# Side-chain swaps in a minibinder against a bacterial DUF4274 protein

The target is a bacterial DUF4274 domain-containing protein: MSISESMVNYYLDILTVGYFNDNDLPPDDVRDYEPLVCTIKAKAFRHGDMEHLYFALAWLLTNKDVNLEAFNGGRYPFDAKEMRDIINLIYSRLFADRKMPPDHVLREVRLVNVPLDAWWQQGF

The starting binder has 67 residues in three helices: MSEELSPEILEFIKRFFSRNPDEYRSFQQELFERYGKGLSREEQKEYVRFVRKNKLDKYYQVFLLYF

Structure prediction before any mutation:
């Protein structure tokens, strides 16, 4: 399953970049990200990305070789542990009623260089 | 701030960031790699404020909010 890395970054950036429009530091309580998590959910539904986002976030949370720091958006210097906590928050809030995909499905996931406009056009 | 933007400018922002998302992100990643590592809490605040001064960051925030 090929998933646009730019699509993944777009949704993560809503939180990791969007929060810092009005804030200099992360919140003390990660639940303060909840409005942005709701925005991610609404946009993923509207763009038709919910299923691919499910597999992509599960893959990021389970792949030991991926550097989660690379997904931090560059606006705040989140480290890999902080990014894992953020990705886990998003995953748990969007996909609470779903089991983690089995390993054989996750082994087939690939993040690919596809621009957002090309990615969103293919889903019709 | 976003209410000052015309529909034509909003459409340009949409096209720019959806067609070339990696151009802005590559710039932000370079800033992170150069200045964003090993920071104290105080330095993290200054880094965030420094990045916020970038006009492209303002337009990317509009993109994330509206599209």
């Amino acid at each position: 399953m090929s998933i646009s890395e730019s699509m993944v970054n777009y949704y993560l950036d809503i939180l990791t970049v969007g929060y810092f429009n009005d804030n200099d530091l992360p919140p003390d309580d990660v639940r303060d990200y909840e409005p942005l998590v709701c925005t991610i959910k609404a946009k993923a539904f509207r763009h038709g990305d919910m299923e691919h986002l499910y597999f992509a976030l599960a893959w990021l949370l389970t792949n030991k070789d991926v550097n989660l720091e690379a997904f931090n958006g560059g606006r705040y210097p989140f480290d890999a542990k902080e990014m894992r906590d953020i990705i886990n928050l998003i995953y748990s809030r969007l996909f609470a009623d779903r089991k983690m995909p089995p390993d054989h499905v996750l082994r087939e996931v690939r993040l690919v260089n596809v621009p957002l406009d090309a990615w969103w056009q293919q889903g019709f | 701030m976003s209410e000052e933007l015309s529909p034509e400018i909003l459409e340009f922002i949409k096209r720019f960031f959806s067609r070339n998302p990696d151009e802005y992100r590559s710039f932000q990643q370079e800033l992170f790699e150069r200045y964003g590592k090993g920071l104290s809490r105080e330095e993290q605040k200054e880094y965030v404020r420094f990045v916020r001064k970038n006009k492209l960051d303002k337009y990317y925030q509009v993109f994330l909010l509206y599209f």

The target site has a hydrophobic stretch (Y10, I14, V17, L116, W120), acidic residues (D13, D24, D117), and a loop carrying R75, Y76 and P77. Nothing here has been assayed; all structures and effects on binding are model predictions. Each mutant is made from, and compared with, the best design so far, called the baseline.

## Q28D

The binder takes Q28D in helix 1, and the predicted outcome is a steep decline in binding. Q28 only grazes target G73, G74 and R75, yet with the shorter, charged aspartate the binder cannot be placed reliably. Such light contacts don't explain the drop.

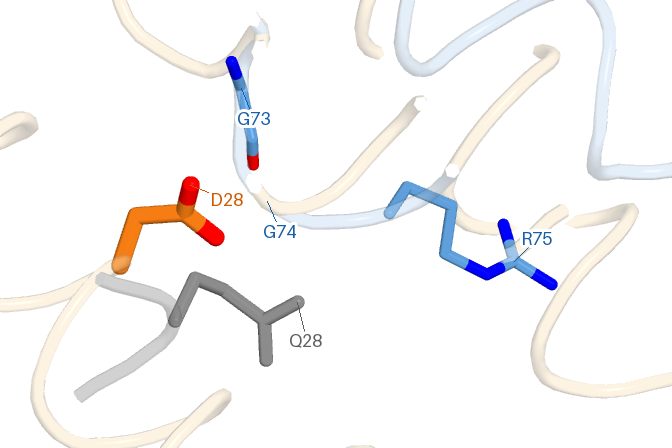
Q28D overlaid on the baseline pose near target G73, G74 and R75, with the old side chain gray, the new one orange and target residues blue. Here and below, any dashes link polar atoms that lie close in one sampled model; a bond that most other predictions lack is treated as absent in the text.

## F32Q/K37I/K45L

F32Q/K37I/K45L is flagged for a large predicted affinity loss. In the baseline, binder F32 rests on target P77, loop residue K37 pairs with target E69, and K45 lies against target L25. The mutant has no dependable binding mode. Losing the ring or either charge could be responsible.

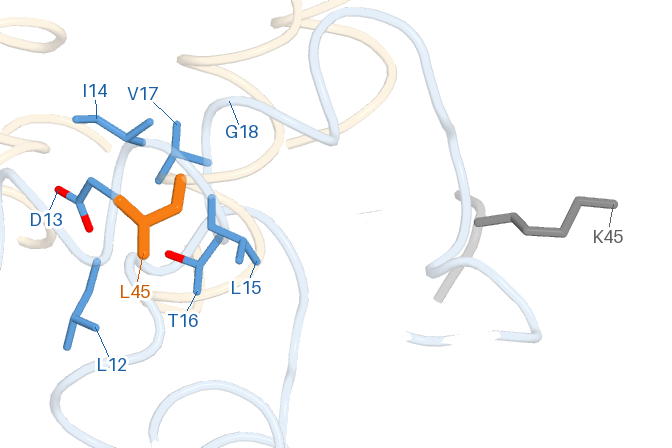
K45L superimposed on the baseline pose, with target residues L12 through G18.

## R25L

Taken on its own, R25L appears to strongly disfavor modelled binding. This helix 1 arginine hydrogen-bonds to target N9 and forms a salt bridge with target D13. Leucine can do neither, which probably explains why the docking becomes uncertain.

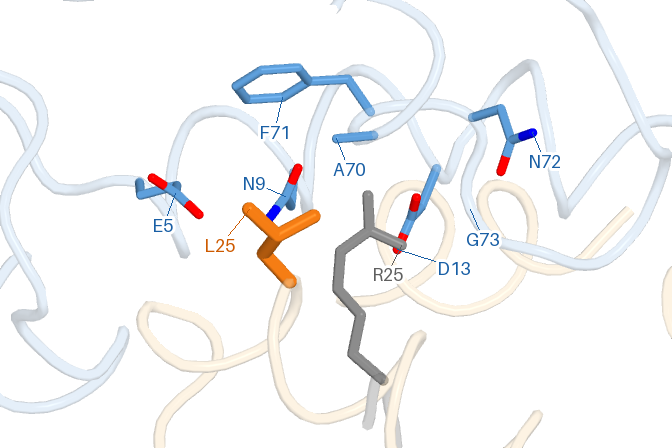
R25L on the baseline pose, with target N9, D13 and A70 through G73.

## D22G/K45R/Y47N

With D22G/K45R/Y47N, predicted binding falls sharply. Beforehand, binder D22 hydrogen-bonds to target S6, K45 meets target L25, and Y47 skims target G74 and R75. Afterward, no placement is convincing. Glycine removes a hydrogen-bonding group and may loosen helix 1, but its effect is not isolated.

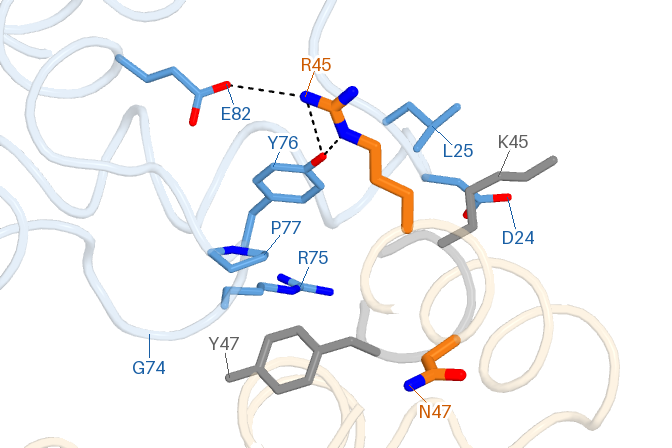
K45R and Y47N with target D24, L25 and G74 through P77.

## R19K/R25S/G36M

The prediction for R19K/R25S/G36M points to a major affinity loss. Binder R19 leans on target D117, R25 holds target N9 and D13, and G36 has no lasting partner. The mutant's pose is unresolved. Serine's inability to replace the R25 salt bridge would fit the R25L result, though the other swaps may contribute.

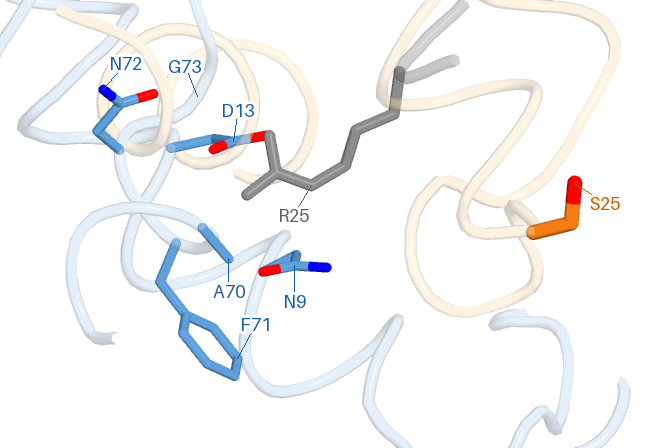
R25S overlaid on the baseline pose beside target N9, D13 and A70 through G73.

## R19M

By itself, R19M is predicted to weaken binding greatly. It removes a helix 1 positive charge lying against target D117, and the complex becomes uncertain. Lost attraction is a tempting explanation, but the baseline shows no salt bridge here, so the contacts leave the cause open.

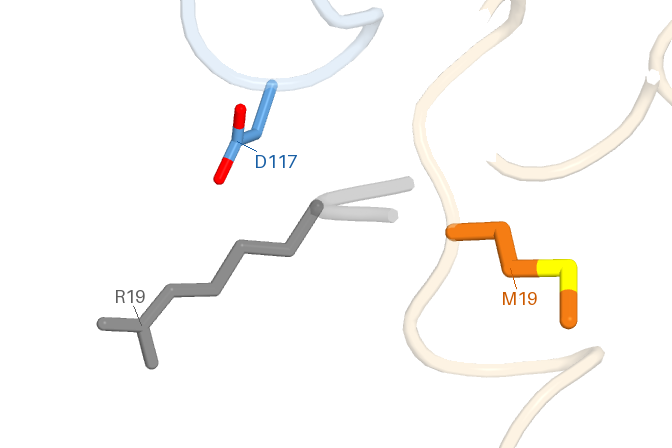
R19M on the baseline pose next to target D117.

## K37R

The binder's loop receives K37R, and computed binding drops steeply. Arginine keeps the charge that K37 uses to pair with target E69, yet no trustworthy pose emerges. The old contact doesn't account for this.

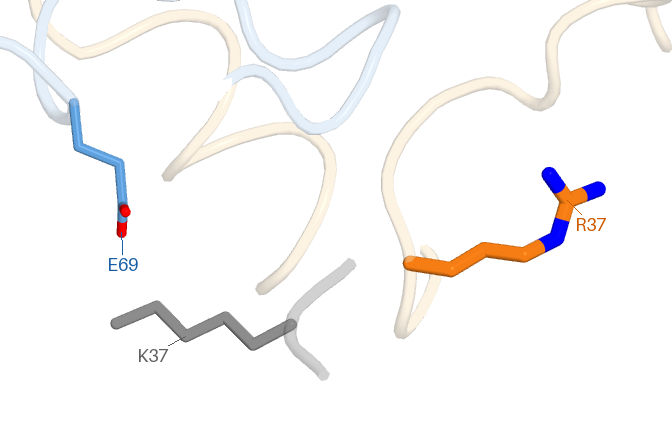
K37R superimposed on the baseline pose with target E69.

## R25I

R25I draws a flag for a large loss of predicted affinity, with no settled binding mode. Like leucine, isoleucine offers nothing polar to target N9 or D13. Every replacement tried here, serine included, suggests that arginine's reach and charge matter.

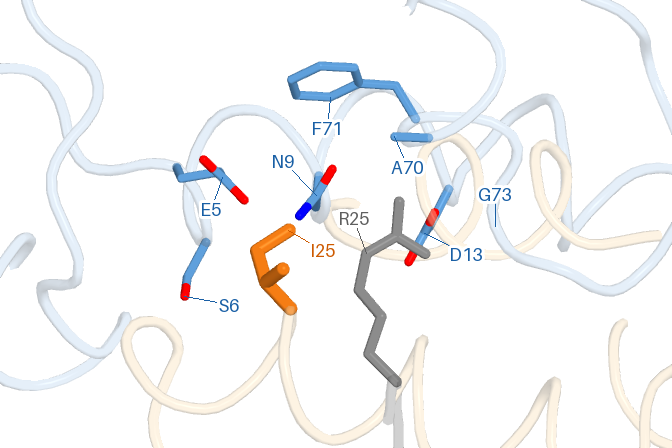
R25I on the baseline pose near target E5, S6, N9 and D13.

## Q29M/R41N/Q61S

Taken together, Q29M/R41N/Q61S appears to heavily disfavor modelled binding. Binder Q29 brushes target A70 and R41 has no stable contact, while Q61 in helix 3 fits against target V17 and N21 and hydrogen-bonds to the V17 backbone. The mutant cannot be docked with confidence. Serine may be too short for that bond, although it isn't tested alone.

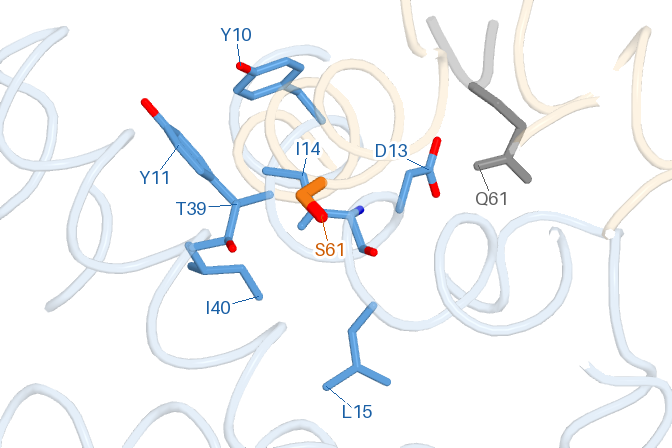
Q61S overlaid on the baseline pose, with target Y10, D13, I14 and T39.

## R41K/Q44I/Q61T

Introducing R41K/Q44I/Q61T brings a large predicted decline and an uncertain pose. The swaps alter binder Q44, which sits against target P77, and again shorten Q61. Both mutants at position 61 are consistent with a need to reach the target V17 backbone, but neither proves it.

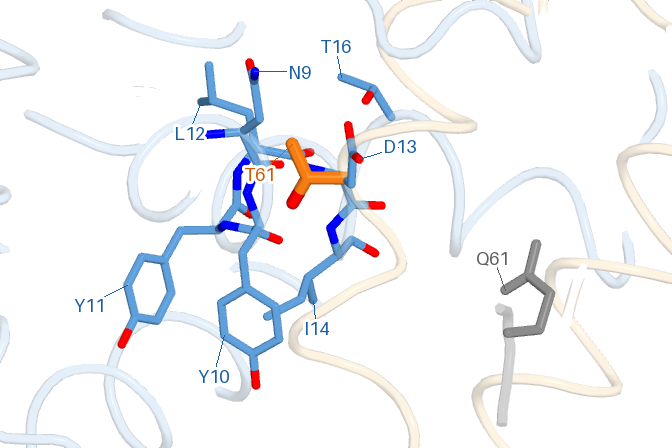
Q61T on the baseline pose, with target N9 through I14 and T16.

## R52L

R52L is flagged for much lower predicted affinity. Binder R52 in helix 2 forms a salt bridge with target D24, and the leucine version finds no reliable placement. A hydrocarbon is probably a poor partner for that carboxylate. The starting design is still the baseline.

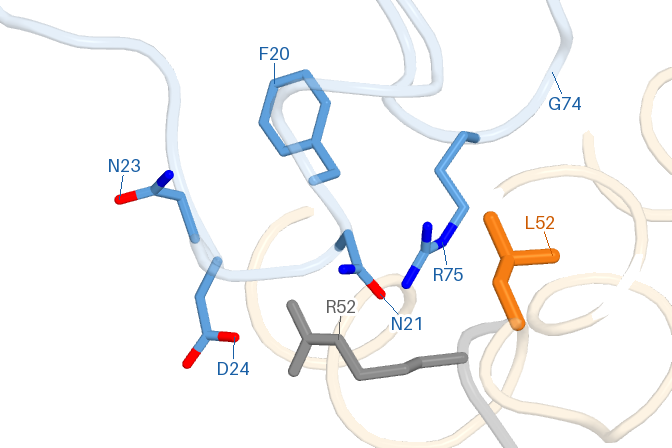
R52L superimposed on the baseline pose near target F20, N21, N23 and D24.

## S18A/P21F/V48I

As a set, S18A/P21F/V48I appears to strongly favor modelled binding, and it becomes the baseline. In helix 1, S18 makes backbone hydrogen bonds with target L116 and D117, whereas A18 nestles against those residues and W120. Binder P21 hardly reaches target S6 and L116, but F21 covers both, plus N9 and Y10. In helix 2, V48 contacts target D24 and Y76, while I48 meets target F20, D24 and R75.

Elsewhere, binder K14 gains contact with target H47 and W120, and binder Q28 hydrogen-bonds to target R75, which loses contact with binder V51. Larger hydrophobic groups plausibly fill the site better, and removing proline may steady the helix, but no single swap can take the credit.

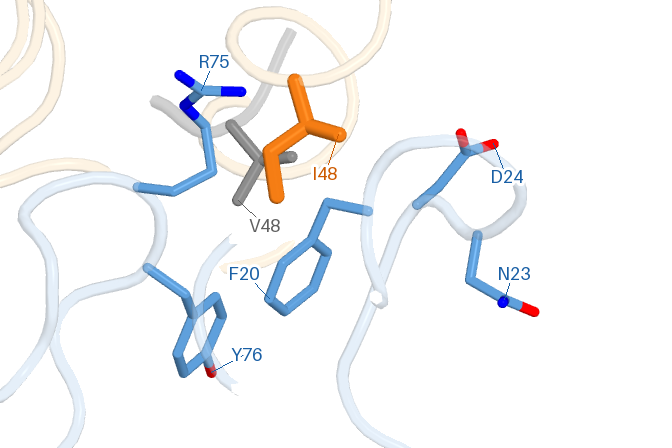
V48I with target F20, N23, D24, R75 and Y76.

## D57E

Helix 3 takes D57E, and the predicted outcome is a large improvement, so the swap is carried forward. D57 both presses against target R75 and forms a salt bridge with it; E57 keeps just the bridge. The extra methylene may let the charges meet in a more comfortable geometry.

Binder Q28 now lies against target R75. Binder A18 gains a backbone hydrogen bond with target D117 while leaving L116, and binder K14 gives up its new contacts.

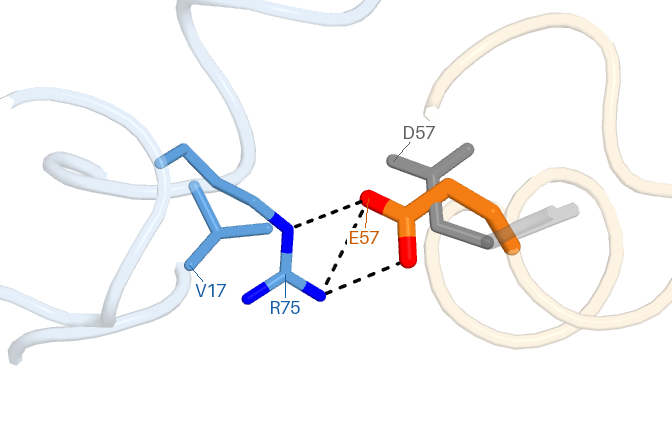
D57E with target V17 and R75.

## K45Q

K45Q registers as a possible no-op for predicted affinity and is not kept. Glutamine in helix 2 lies along target D24 and L25 just as lysine does, suggesting that this contact doesn't need a positive charge.

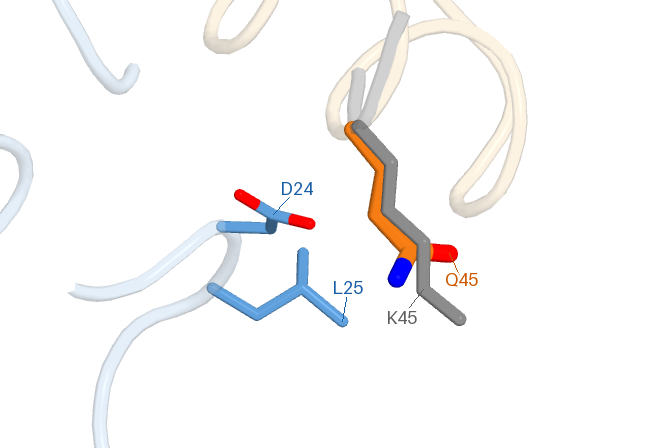
K45Q beside target D24 and L25.

## I48S

On its own, I48S is expected to weaken binding substantially. Serine hydrogen-bonds to target R75 and the D24 backbone, but gives up isoleucine's packing against target F20 and R75. Binder Q28 and F32 also lose their packing with target R75, and binder R25 loses its hydrogen bond to target N9. New contacts from binder Y47 to target R75 and binder R52 to target D22 don't compensate. Hydrophobic bulk seems more valuable here than extra hydrogen bonds.

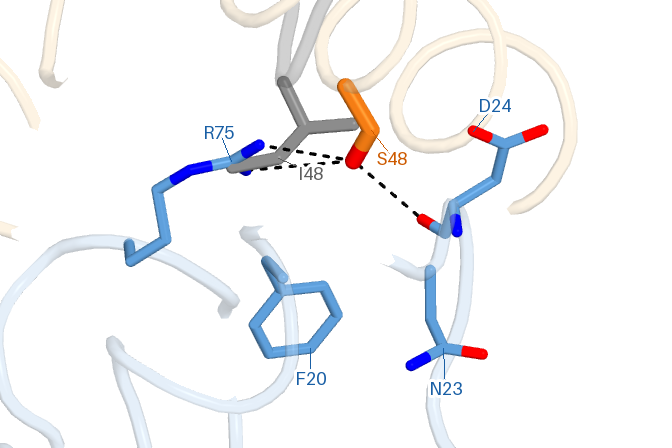
I48S with target F20, N23, D24 and R75.

## A18N/F21M/F63V

The change A18N/F21M/F63V produces a steep decline in computed binding and leaves the pose in doubt. In the baseline, binder F21 and F63 both rest on target Y10 and L116, F63 also reaches target W120, and A18 bonds backbone to backbone with target D117. Removing both rings may hollow out this cluster, though the larger residue at 18 could also interfere.

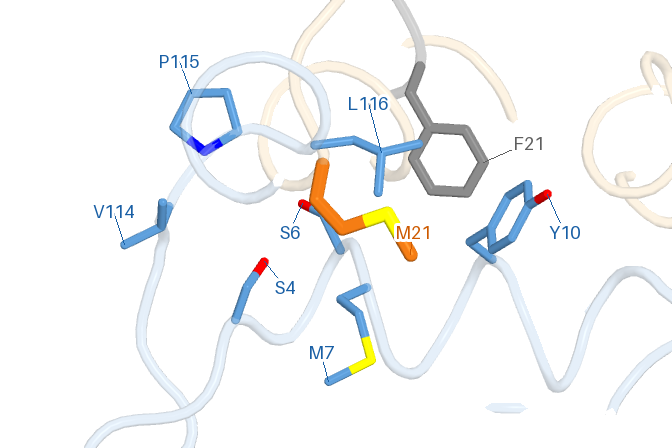
F21M overlaid on the baseline pose near target S6, Y10, P115 and L116.

## F32M/R41Q/L65V

For F32M/R41Q/L65V, the flag is a large predicted affinity loss. Binder F32 spans target G74 through P77, R41 touches target L25, and L65 only skirts target T39 and K43. The mutant has no credible placement. Losing a flat ring against the loop is a plausible cause, but the swaps can't be separated.

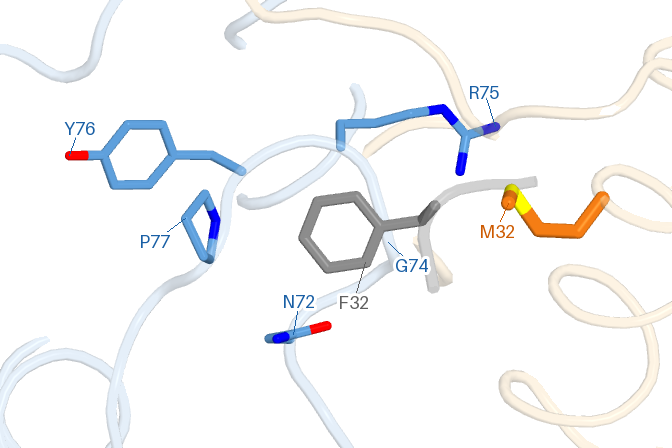
F32M on the baseline pose with target N72 and G74 through P77.

## R19E

Taken alone, R19E appears neutral for modelled binding, and the baseline stays. Either side chain makes only glancing contact with target D117. Tolerating a charge reversal argues against an essential positive charge here, and the contacts don't explain why R19M fares so differently in the starting design.

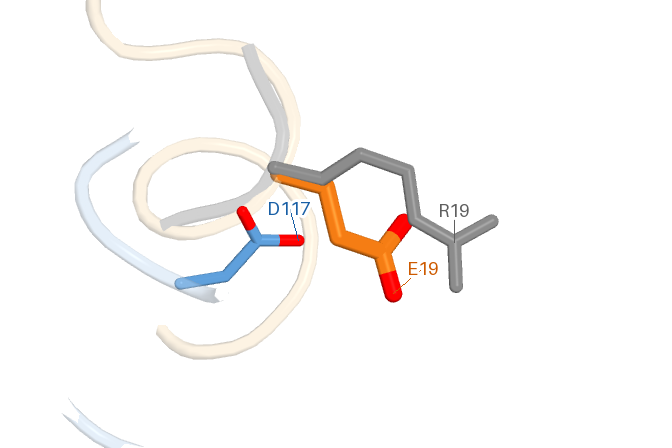
R19E next to target D117.

## Q29K

Helix 1 takes Q29K, and predicted binding is essentially unchanged, so the swap is dropped. Q29 lightly brushes target N72 through G74, while lysine hydrogen-bonds to the backbone of target A70 and N72. Binder A18 adds packing with target D117 and binder R25 bonds to the target N72 backbone, but binder Q61 loses packing with target V17. These shifts may cancel out.

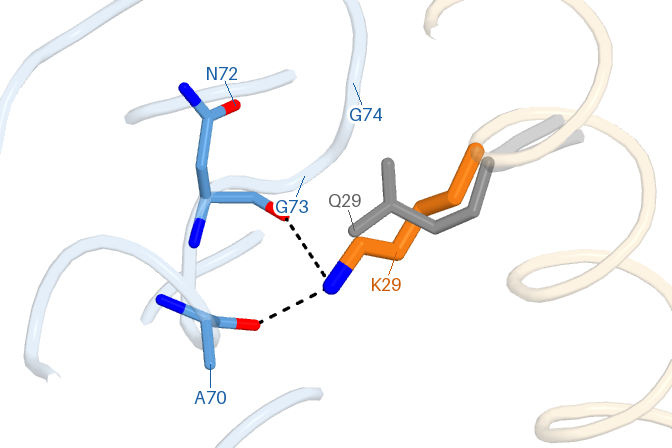
Q29K with target A70, N72, G73 and G74.

## What this target wants from a binder

The best design carries S18A/P21F/V48I/D57E and is predicted to bind far better than the start, with a confidently modelled interface: MSEELSPEILEFIKRFFARNFDEYRSFQQELFERYGKGLSREEQKEYIRFVRKNKLEKYYQVFLLYF

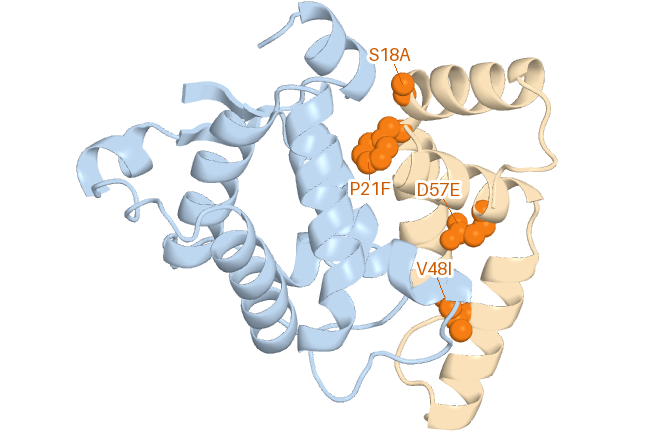
The final complex, with the target pale blue, the binder pale orange and side chains that differ from the start as orange spheres.

The predictions favor hydrophobic packing flanked by long charged side chains. The best-supported binder choices are R25 for target N9 and D13, R52 for target D24, E57 for target R75, and I48 against target F20 and R75. Less directly, combined swaps favor a small residue at binder position 18, aromatics at 21 and 63 for target Y10 and L116, F32 over the target loop, and Q61 for the target V17 backbone.

Avoid replacing the salt-bridging arginines with hydrophobics, or trading I48 for a small polar residue. Q28D, R19M and K37R also carry large predicted penalties in the starting design. In the best design, binder positions 19, 29 and 45 accept the polar swaps tried, with no predicted gain.